Researcher: The target is a bacterial ASCH domain-containing protein, with this sequence: MLTFNLKKEWFDKIKSGKKTHEYREVKEYWTDKFVKEFFNIDKKKKTYDFEIYKQGMIICLQNERGHYNRPKICFMNGMFPEEKRPRIYAKMKSITITNGLNTDLKIDKAVFDIEFELIKK

The starting minibinder is: MTREELNNKVFFLILDTFDAINEIKDEEIKKRLREKGKKLLSDLIASGAVGNYDAKAEFFEKLKEIYKEVQEALAAQ

Co-folded model of the target and the binder:
């Protein structure tokens, strides 16, 4: 399960349905996390080459018709202590790599773009 | 083969190919095959065809050929 600890502003936008995409810079931490969740490749971390993993994710990710076993997502409101932290659960609809300049991150770098749909309680 | 099955097979073959290249002792052969593999990946991305099933299936076949070259190099050492 993918977990995201969010500032209250972003958590509230997800809760209200105003925000349906989550972004993370394409860095080793997030790439390793997604490779583990999608492909269960934790055992191959020692041979990890970030550029190869990045290119592999670009080639193999689908946002339109993917029928992956998509990981469940947990969004947490980081305003609260961990033991009291509100949680919202979602299902991943797609993941792609795009430029982050016109995203919530506003960075001119490659970012993961995760589209999600909230799970009804 | 489904689109999801192809994507999984392609991703694992990418990783397995470069893992195997890292085991090559001859630095010139290792460098040549690493560059060949990286060019194959970058060419598919640059073509804009990553969402096209047939292009990805063709990429998969070409990557298997590189993997075979890598295995032959490993067997020779």
């Amino acid at each position: 399960m993918l977990t995201f600890n969010l500032k209250k502003e972003w958590f509230d936008k997800i809760k209200s349905g105003k925000k349906t995409h989550e972004y993370r810079e394409v860095k080793e931490y997030w790439t390793d996390k997604f490779v583990k969740e999608f492909f269960n490749i934790d055992k191959k971390k020692k041979t990890y080459d970030f550029e190869i993993y990045k290119q592999g994710m670009i080639i193999c990710l689908q946002n339109e018709r993917g029928h992956y076993n998509r990981p469940k997502i947990c969004f947490m409101n980081g305003m609260f202590p961990e033991e009291k932290r509100p949680r919202i659960y979602a299902k991943m609809k797609s993941i792609t790599i795009t430029n982050g300049l016109n995203t919530d991150l506003k960075i001119d770098k490659a970012v993961f773009d995760i589209e999600f749909e909230l799970i009804k309680k | 083969m489904t689109r999801e099955e192809l994507n999984n097979k392609v991703f694992f073959l990418i990783l397995d190919t470069f893992d195997a290249i890292n085991e090559i002792k001859d630095e010139e052969i290792k460098k040549r095959l690493r560059e060949k593999g990286k060019k194959l990946l970058s060419d598919l991305i640059a073509s804009g065809a990553v969402g096209n099933y047939d292009a990805k299936a063709e990429f998969f076949e070409k990557l298997k050929e590189i993997y075979k070259e890598v295995q032959e190099a490993l067997a020779a050492q």

Modeller: Every structure and binding effect here is computed, and none is measured.

Researcher: Binder N22, in helix 1, only grazes target T47. Would N22→D be a step backward?

Modeller: No, the prediction is more like standing still. D22 forms a hydrogen bond to T47, but binder D19 loses its own to the same residue. One bond seems to replace another, and the starting design remains the incumbent.

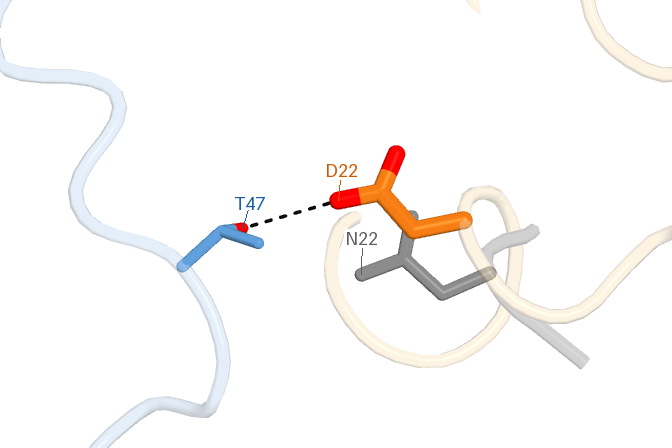
Binder N22→D beside target T47, with the old side chain gray, the new one orange and target residues blue. Throughout, dashed lines are the polar contacts of just the one model drawn; the text counts only contacts that most of the models share.

Researcher: Binder D19, also in helix 1, hydrogen-bonds to target T47. Does D19→E improve on the incumbent?

Modeller: No, predicted binding is on a par. The longer side chain gives up T47 for a salt bridge with target K45, probably an even trade. D19 stays.

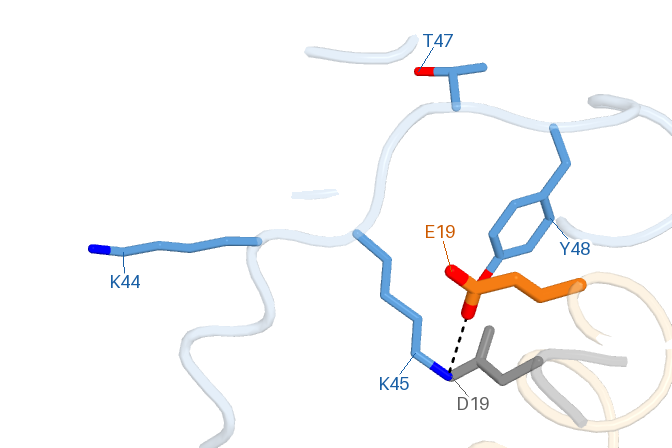
Binder D19→E with target K44, K45, T47 and Y48.

Researcher: Binder F12 in helix 1 lies against target F39 and I41. Does F12→H leave binding intact?

Modeller: Yes, and it is predicted to improve it. H12 keeps the I41 contact and hydrogen-bonds to the backbone of F39. Elsewhere, binder R3 picks up target H67, and D19 loses its bond to T47. Histidine likely suits this spot because it offers a flat ring and a polar group together. This becomes the incumbent.

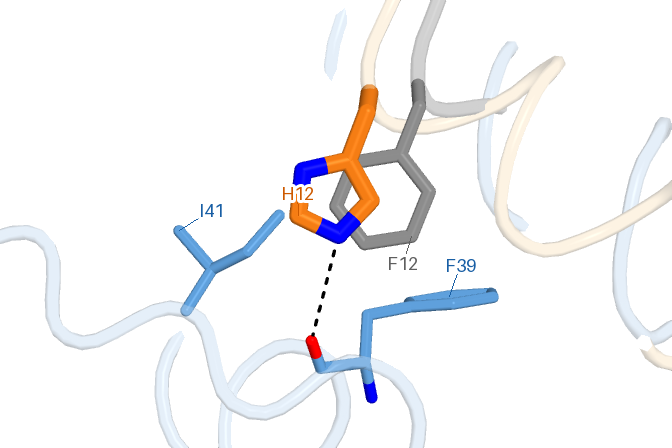
Binder F12→H with target F39 and I41.

Researcher: Binder I14 in helix 1 makes only light contact with target I52, G56 and I59. Does I14→Q retain, exceed or fall short of the incumbent's binding?

Modeller: It falls far short in the prediction. Q14 rests on I52 and hydrogen-bonds to its backbone, while binder R3 loses contact with target E64. The new bond may not repay the cost of burying a polar amide in nonpolar surroundings. I14 stays.

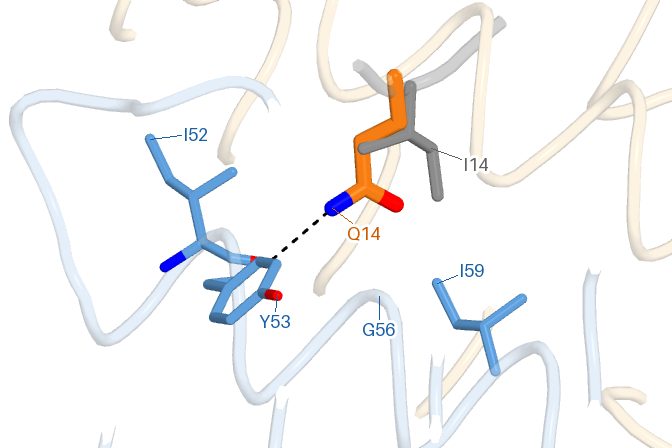
Binder I14→Q with target I52, Y53, G56 and I59.

Researcher: In binder helix 2, K38 touches target I52 and forms a salt bridge with D49, while L41 covers I52, Q55 and I59. Is K38→M/L41→Y a gain, a loss or neutral?

Modeller: A large predicted loss. M38 cannot form the salt bridge and hardly reaches the target, although binder R34 now pairs with D49. Y41 hydrogen-bonds to the backbone of I52 and G56, but binder I45 loses target Q55. The bulkier ring may disturb the fit, though the two mutations cannot be judged separately. Neither is kept.

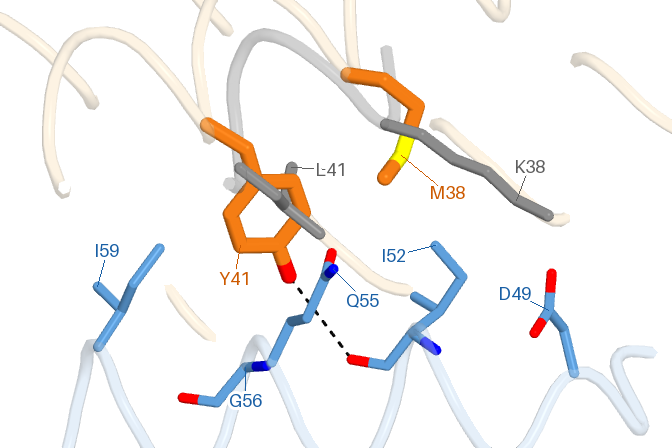
Binder K38→M/L41→Y with target D49, I52, Q55, G56 and I59.

Researcher: Binder D19 now just brushes target K43 and T47, and L41 still covers I52, Q55 and I59. Would dropping D19→I/L41→V from the panel mean missing a better binder?

Modeller: No, drop it; predicted binding declines sharply. I19 settles against target T47 and Y48, but the shorter V41 no longer reaches I52. Thinner packing on that target helix is a plausible cause, although either mutation could be responsible.

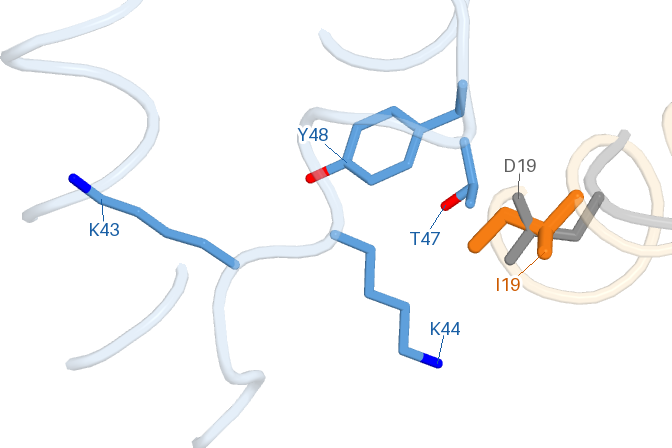
The D19→I mutation of the binder's D19→I/L41→V variant, with target K43, K44, T47 and Y48.

Researcher: Binder F11 in helix 1 sits among target V35, F39, I41, G56, M57 and C60. Would F11→Y be a step backward?

Modeller: Yes, modelled binding worsens. Y11 touches the same residues, so the contacts alone don't explain it. The pocket is largely nonpolar, and the added hydroxyl probably gives up water without finding a partner. F11 stays.

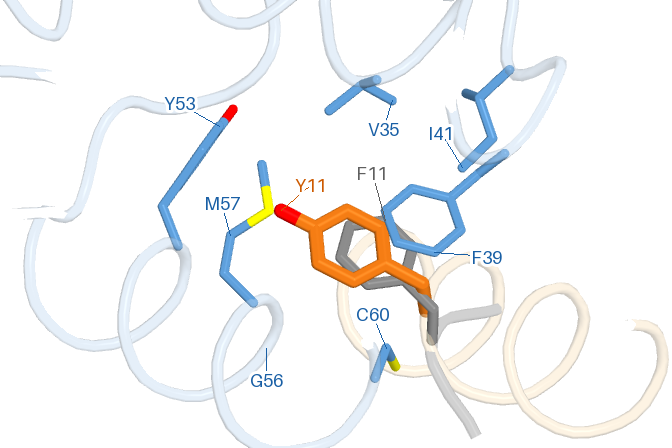
Binder F11→Y with target V35, F39, I41, Y53, G56, M57 and C60.

Researcher: Binder N8 in helix 1 rests on target F39. Does N8→F bind better than the incumbent?

Modeller: No, the two are predicted to be about level. F8 also rests on F39 and finds no further partner, while binder K56 loses a salt bridge with target E64. The ring seems to add little overall, so N8 stays.

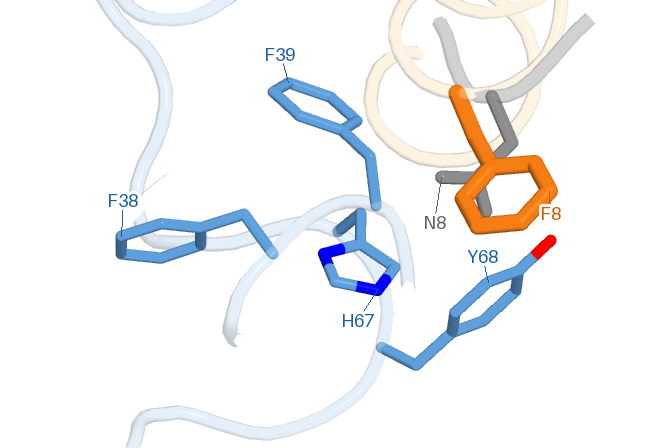
Binder N8→F with target F38, F39, H67 and Y68.

Researcher: Back to binder L41, which lies across target I52, Q55 and I59. Does L41→K alone leave binding intact?

Modeller: No, it impairs predicted binding. K41 hydrogen-bonds to Q55 and still touches I59, but loses I52, and the salt bridge from binder K38 to target D49 also goes. Branched, uncharged leucine likely fits these isoleucines better than a slender, charged chain does. L41 stays.

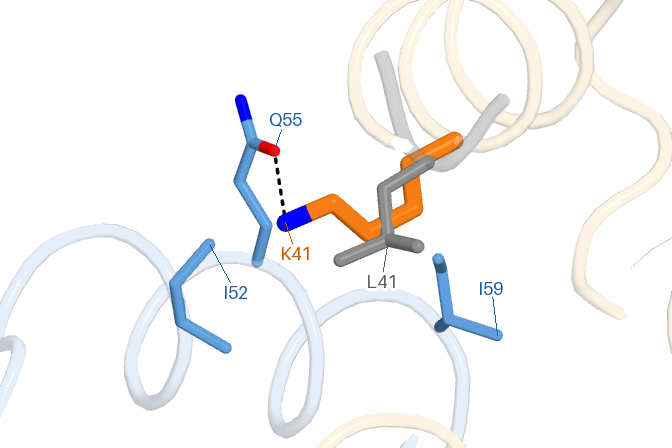
Binder L41→K with target I52, Q55 and I59.

Researcher: In helix 1, binder N7 hydrogen-bonds to the backbone of target C60 and touches Y68, while F18 leans on I52. Does N7→H/F18→Q retain, exceed or fall short of the incumbent's binding?

Modeller: It is predicted to fall far short. The variant has no reliable binding position, so its contacts cannot be read. Losing asparagine's bonding geometry, the ring against I52, or both could account for it. Both original residues stay.

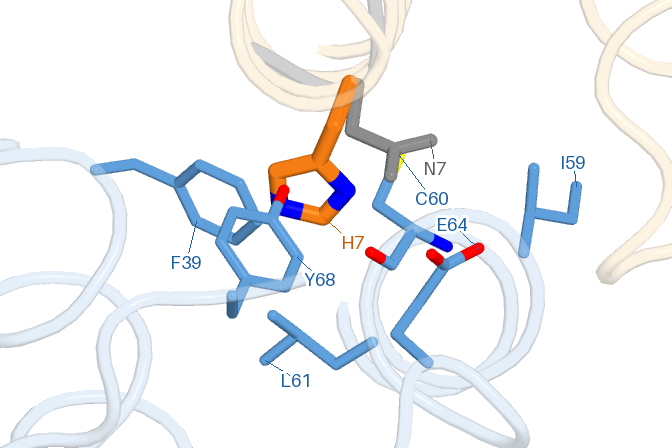
The N7→H mutation of the binder's N7→H/F18→Q variant, laid onto the earlier design's pose, with target F39, I59, C60, L61, E64 and Y68.

Researcher: Binder L15 in helix 1 contacts target I41 and Y53. Is L15→V a gain, a loss or neutral?

Modeller: A predicted gain. V15 keeps Y53 and, in this model, touches K46 instead of I41. Binder E4 also reaches target N69, and R34 forms a salt bridge with D49, while R3 and N8 lose contacts. The smaller side chain may let the helix settle more comfortably. This is the new incumbent.

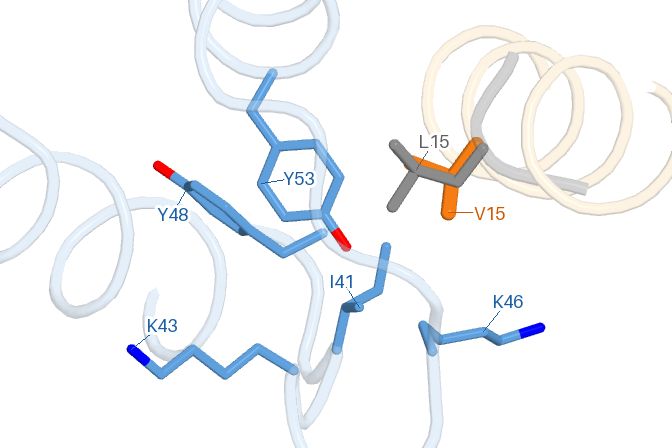
Binder L15→V with target I41, K43, K46, Y48 and Y53.

Researcher: Binder E4 in helix 1 touches target Y68 and hydrogen-bonds to the backbone of N69. V50, in the loop after helix 2, touches target I59 and Q62. Would dropping E4→Q/V50→F mean missing a better binder?

Modeller: Yes, keep it; it is expected to bind better. Q4 gives up N69 and lies against H67 and Y68. F50 spreads over I58, I59, Q62 and N63, plausibly covering surface that valine cannot reach. This variant alone cannot divide the credit, and both mutations enter the incumbent.

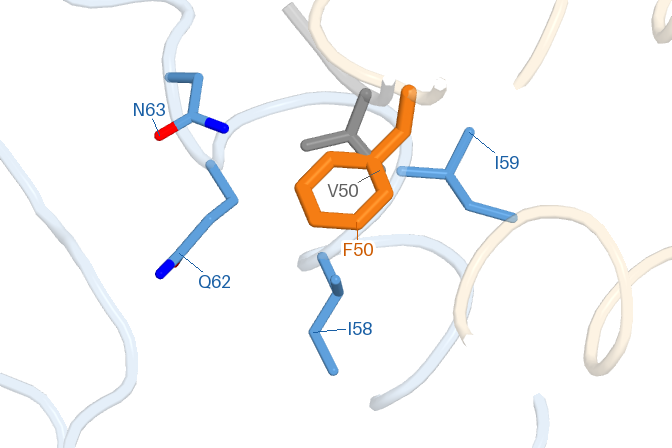
The V50→F mutation of the binder's E4→Q/V50→F variant, with target I58, I59, Q62 and N63.

Researcher: With binder F50 covering target I58, I59, Q62 and N63, would F50→V be a step backward?

Modeller: Yes, computed binding worsens. V50 reaches only I58 and Q62, and binder Q4 loses target H67. Since Q4 is present in both designs, this isolates a benefit from phenylalanine, probably its broader coverage. F50 stays, and the value of Q4 itself remains unsettled.

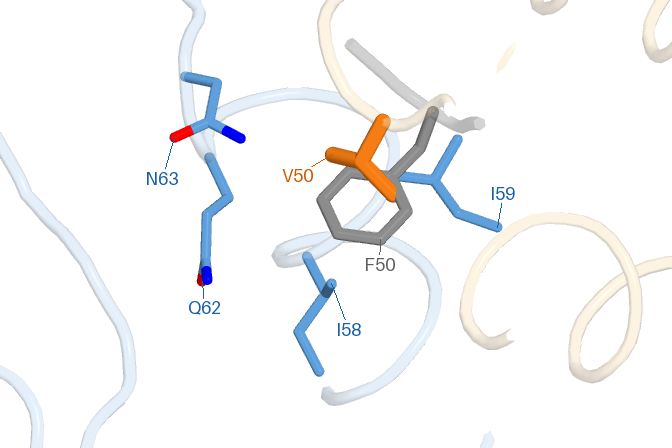
Binder F50→V with target I58, I59, Q62 and N63.

Researcher: In the incumbent, binder V15 touches target I41 and Y53. Does V15→L improve binding?

Modeller: No, predicted binding declines. L15 has the same partners, and binder R3 even gains target E64, so the contacts offer no explanation. Valine is favored in both backgrounds, which hints at limited room here. V15 stays.

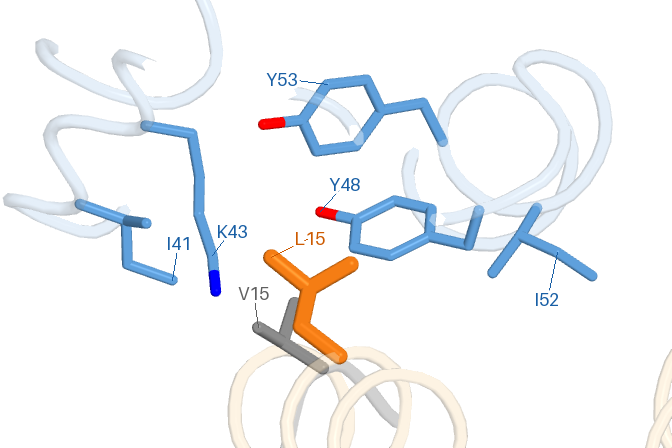
Binder V15→L with target I41, K43, Y48, I52 and Y53.

Researcher: Binder F11 still occupies the pocket of target V35, F39, I41, G56, M57 and C60. Does F11→N leave binding intact?

Modeller: No, it severely impairs predicted binding, and the model finds no dependable placement for the binder. A small polar residue would leave the pocket underfilled. Together with the tyrosine result, this suggests the site wants both bulk and nonpolar character. F11 stays.

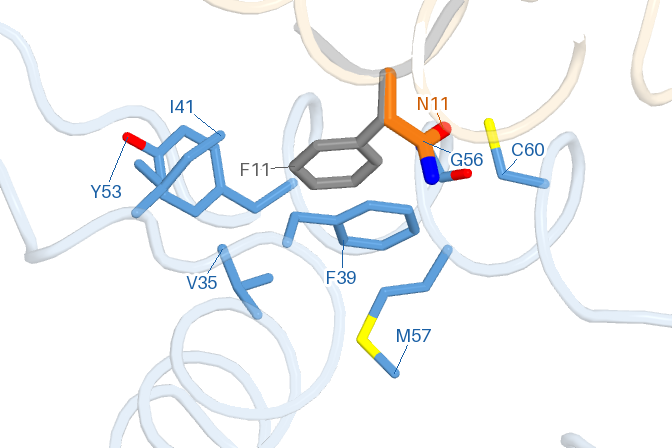
Binder F11→N, laid onto the earlier design's pose, with target V35, F39, I41, Y53, G56, M57 and C60.

Researcher: Binder T2, just before helix 1, has no consistent contact with the target. Does T2→S retain, exceed or fall short of the incumbent's binding?

Modeller: It retains it, by prediction. S2 also stays clear of the target, so removing a methyl group probably matters little. The incumbent keeps T2.

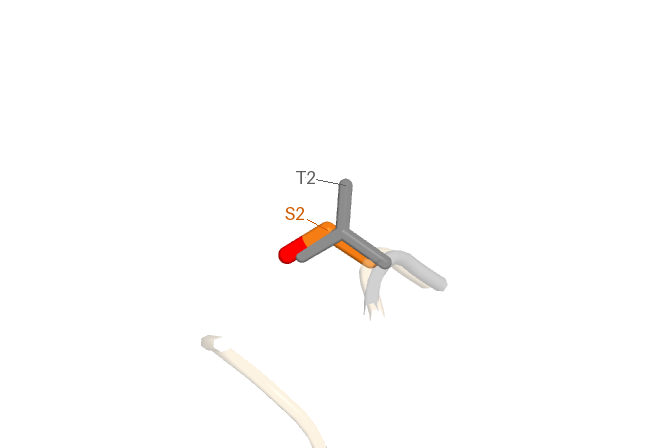
Binder T2→S, with no target residue close enough to be drawn.

Researcher: Binder D19 currently rests against target T47. Is D19→Y a gain, a loss or neutral?

Modeller: A predicted loss. Y19 only skims K45 and T47, and binder H12 loses its packing against target F39. This polar loop seems to accept either acidic side chain but to offer a large ring no good seat. D19 stays.

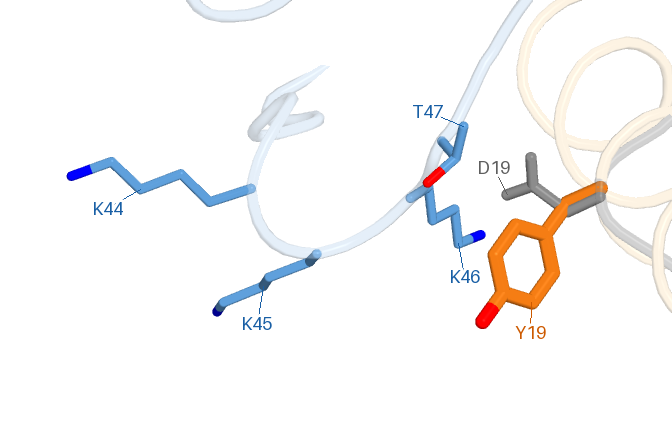
Binder D19→Y with target K44, K45, K46 and T47.

Researcher: Which design comes out best overall?

Modeller: The one carrying E4→Q/F12→H/L15→V/V50→F, which is predicted to bind far better than the start and has a confidently modelled interface. Its sequence is: MTRQELNNKVFHLIVDTFDAINEIKDEEIKKRLREKGKKLLSDLIASGAFGNYDAKAEFFEKLKEIYKEVQEALAAQ

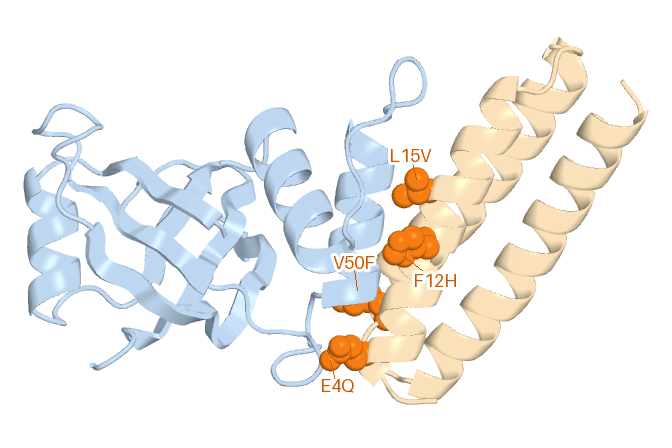
The whole final complex, with the target pale blue, the binder pale orange and side chains that differ from the start as orange spheres.

Researcher: What does this target want from a binder?

Modeller: The predictions favor a nonpolar center. Binder F11 fills the pocket between target F39, M57 and C60, while I14 and L41 suit the helical face bearing I52 and I59. Beside them, the predictions prefer compact valine at binder position 15, a broad aromatic ring at 50, and histidine at 12, where it can bond to the backbone of target F39.

Binder N7, F18 and K38 look worth keeping, though each is changed only in a pair. Binder L44, I45, K56 and F59 also touch target I59 but are untested. The particular swaps at binder positions 2, 8 and 22 make little predicted difference, as does glutamate at 19.

The predictions argue against polar or charged replacements at binder positions 11, 14 and 41, leucine at 15 and tyrosine at 19. A new hydrogen bond does not appear to make up for lost nonpolar fit at the center of this interface.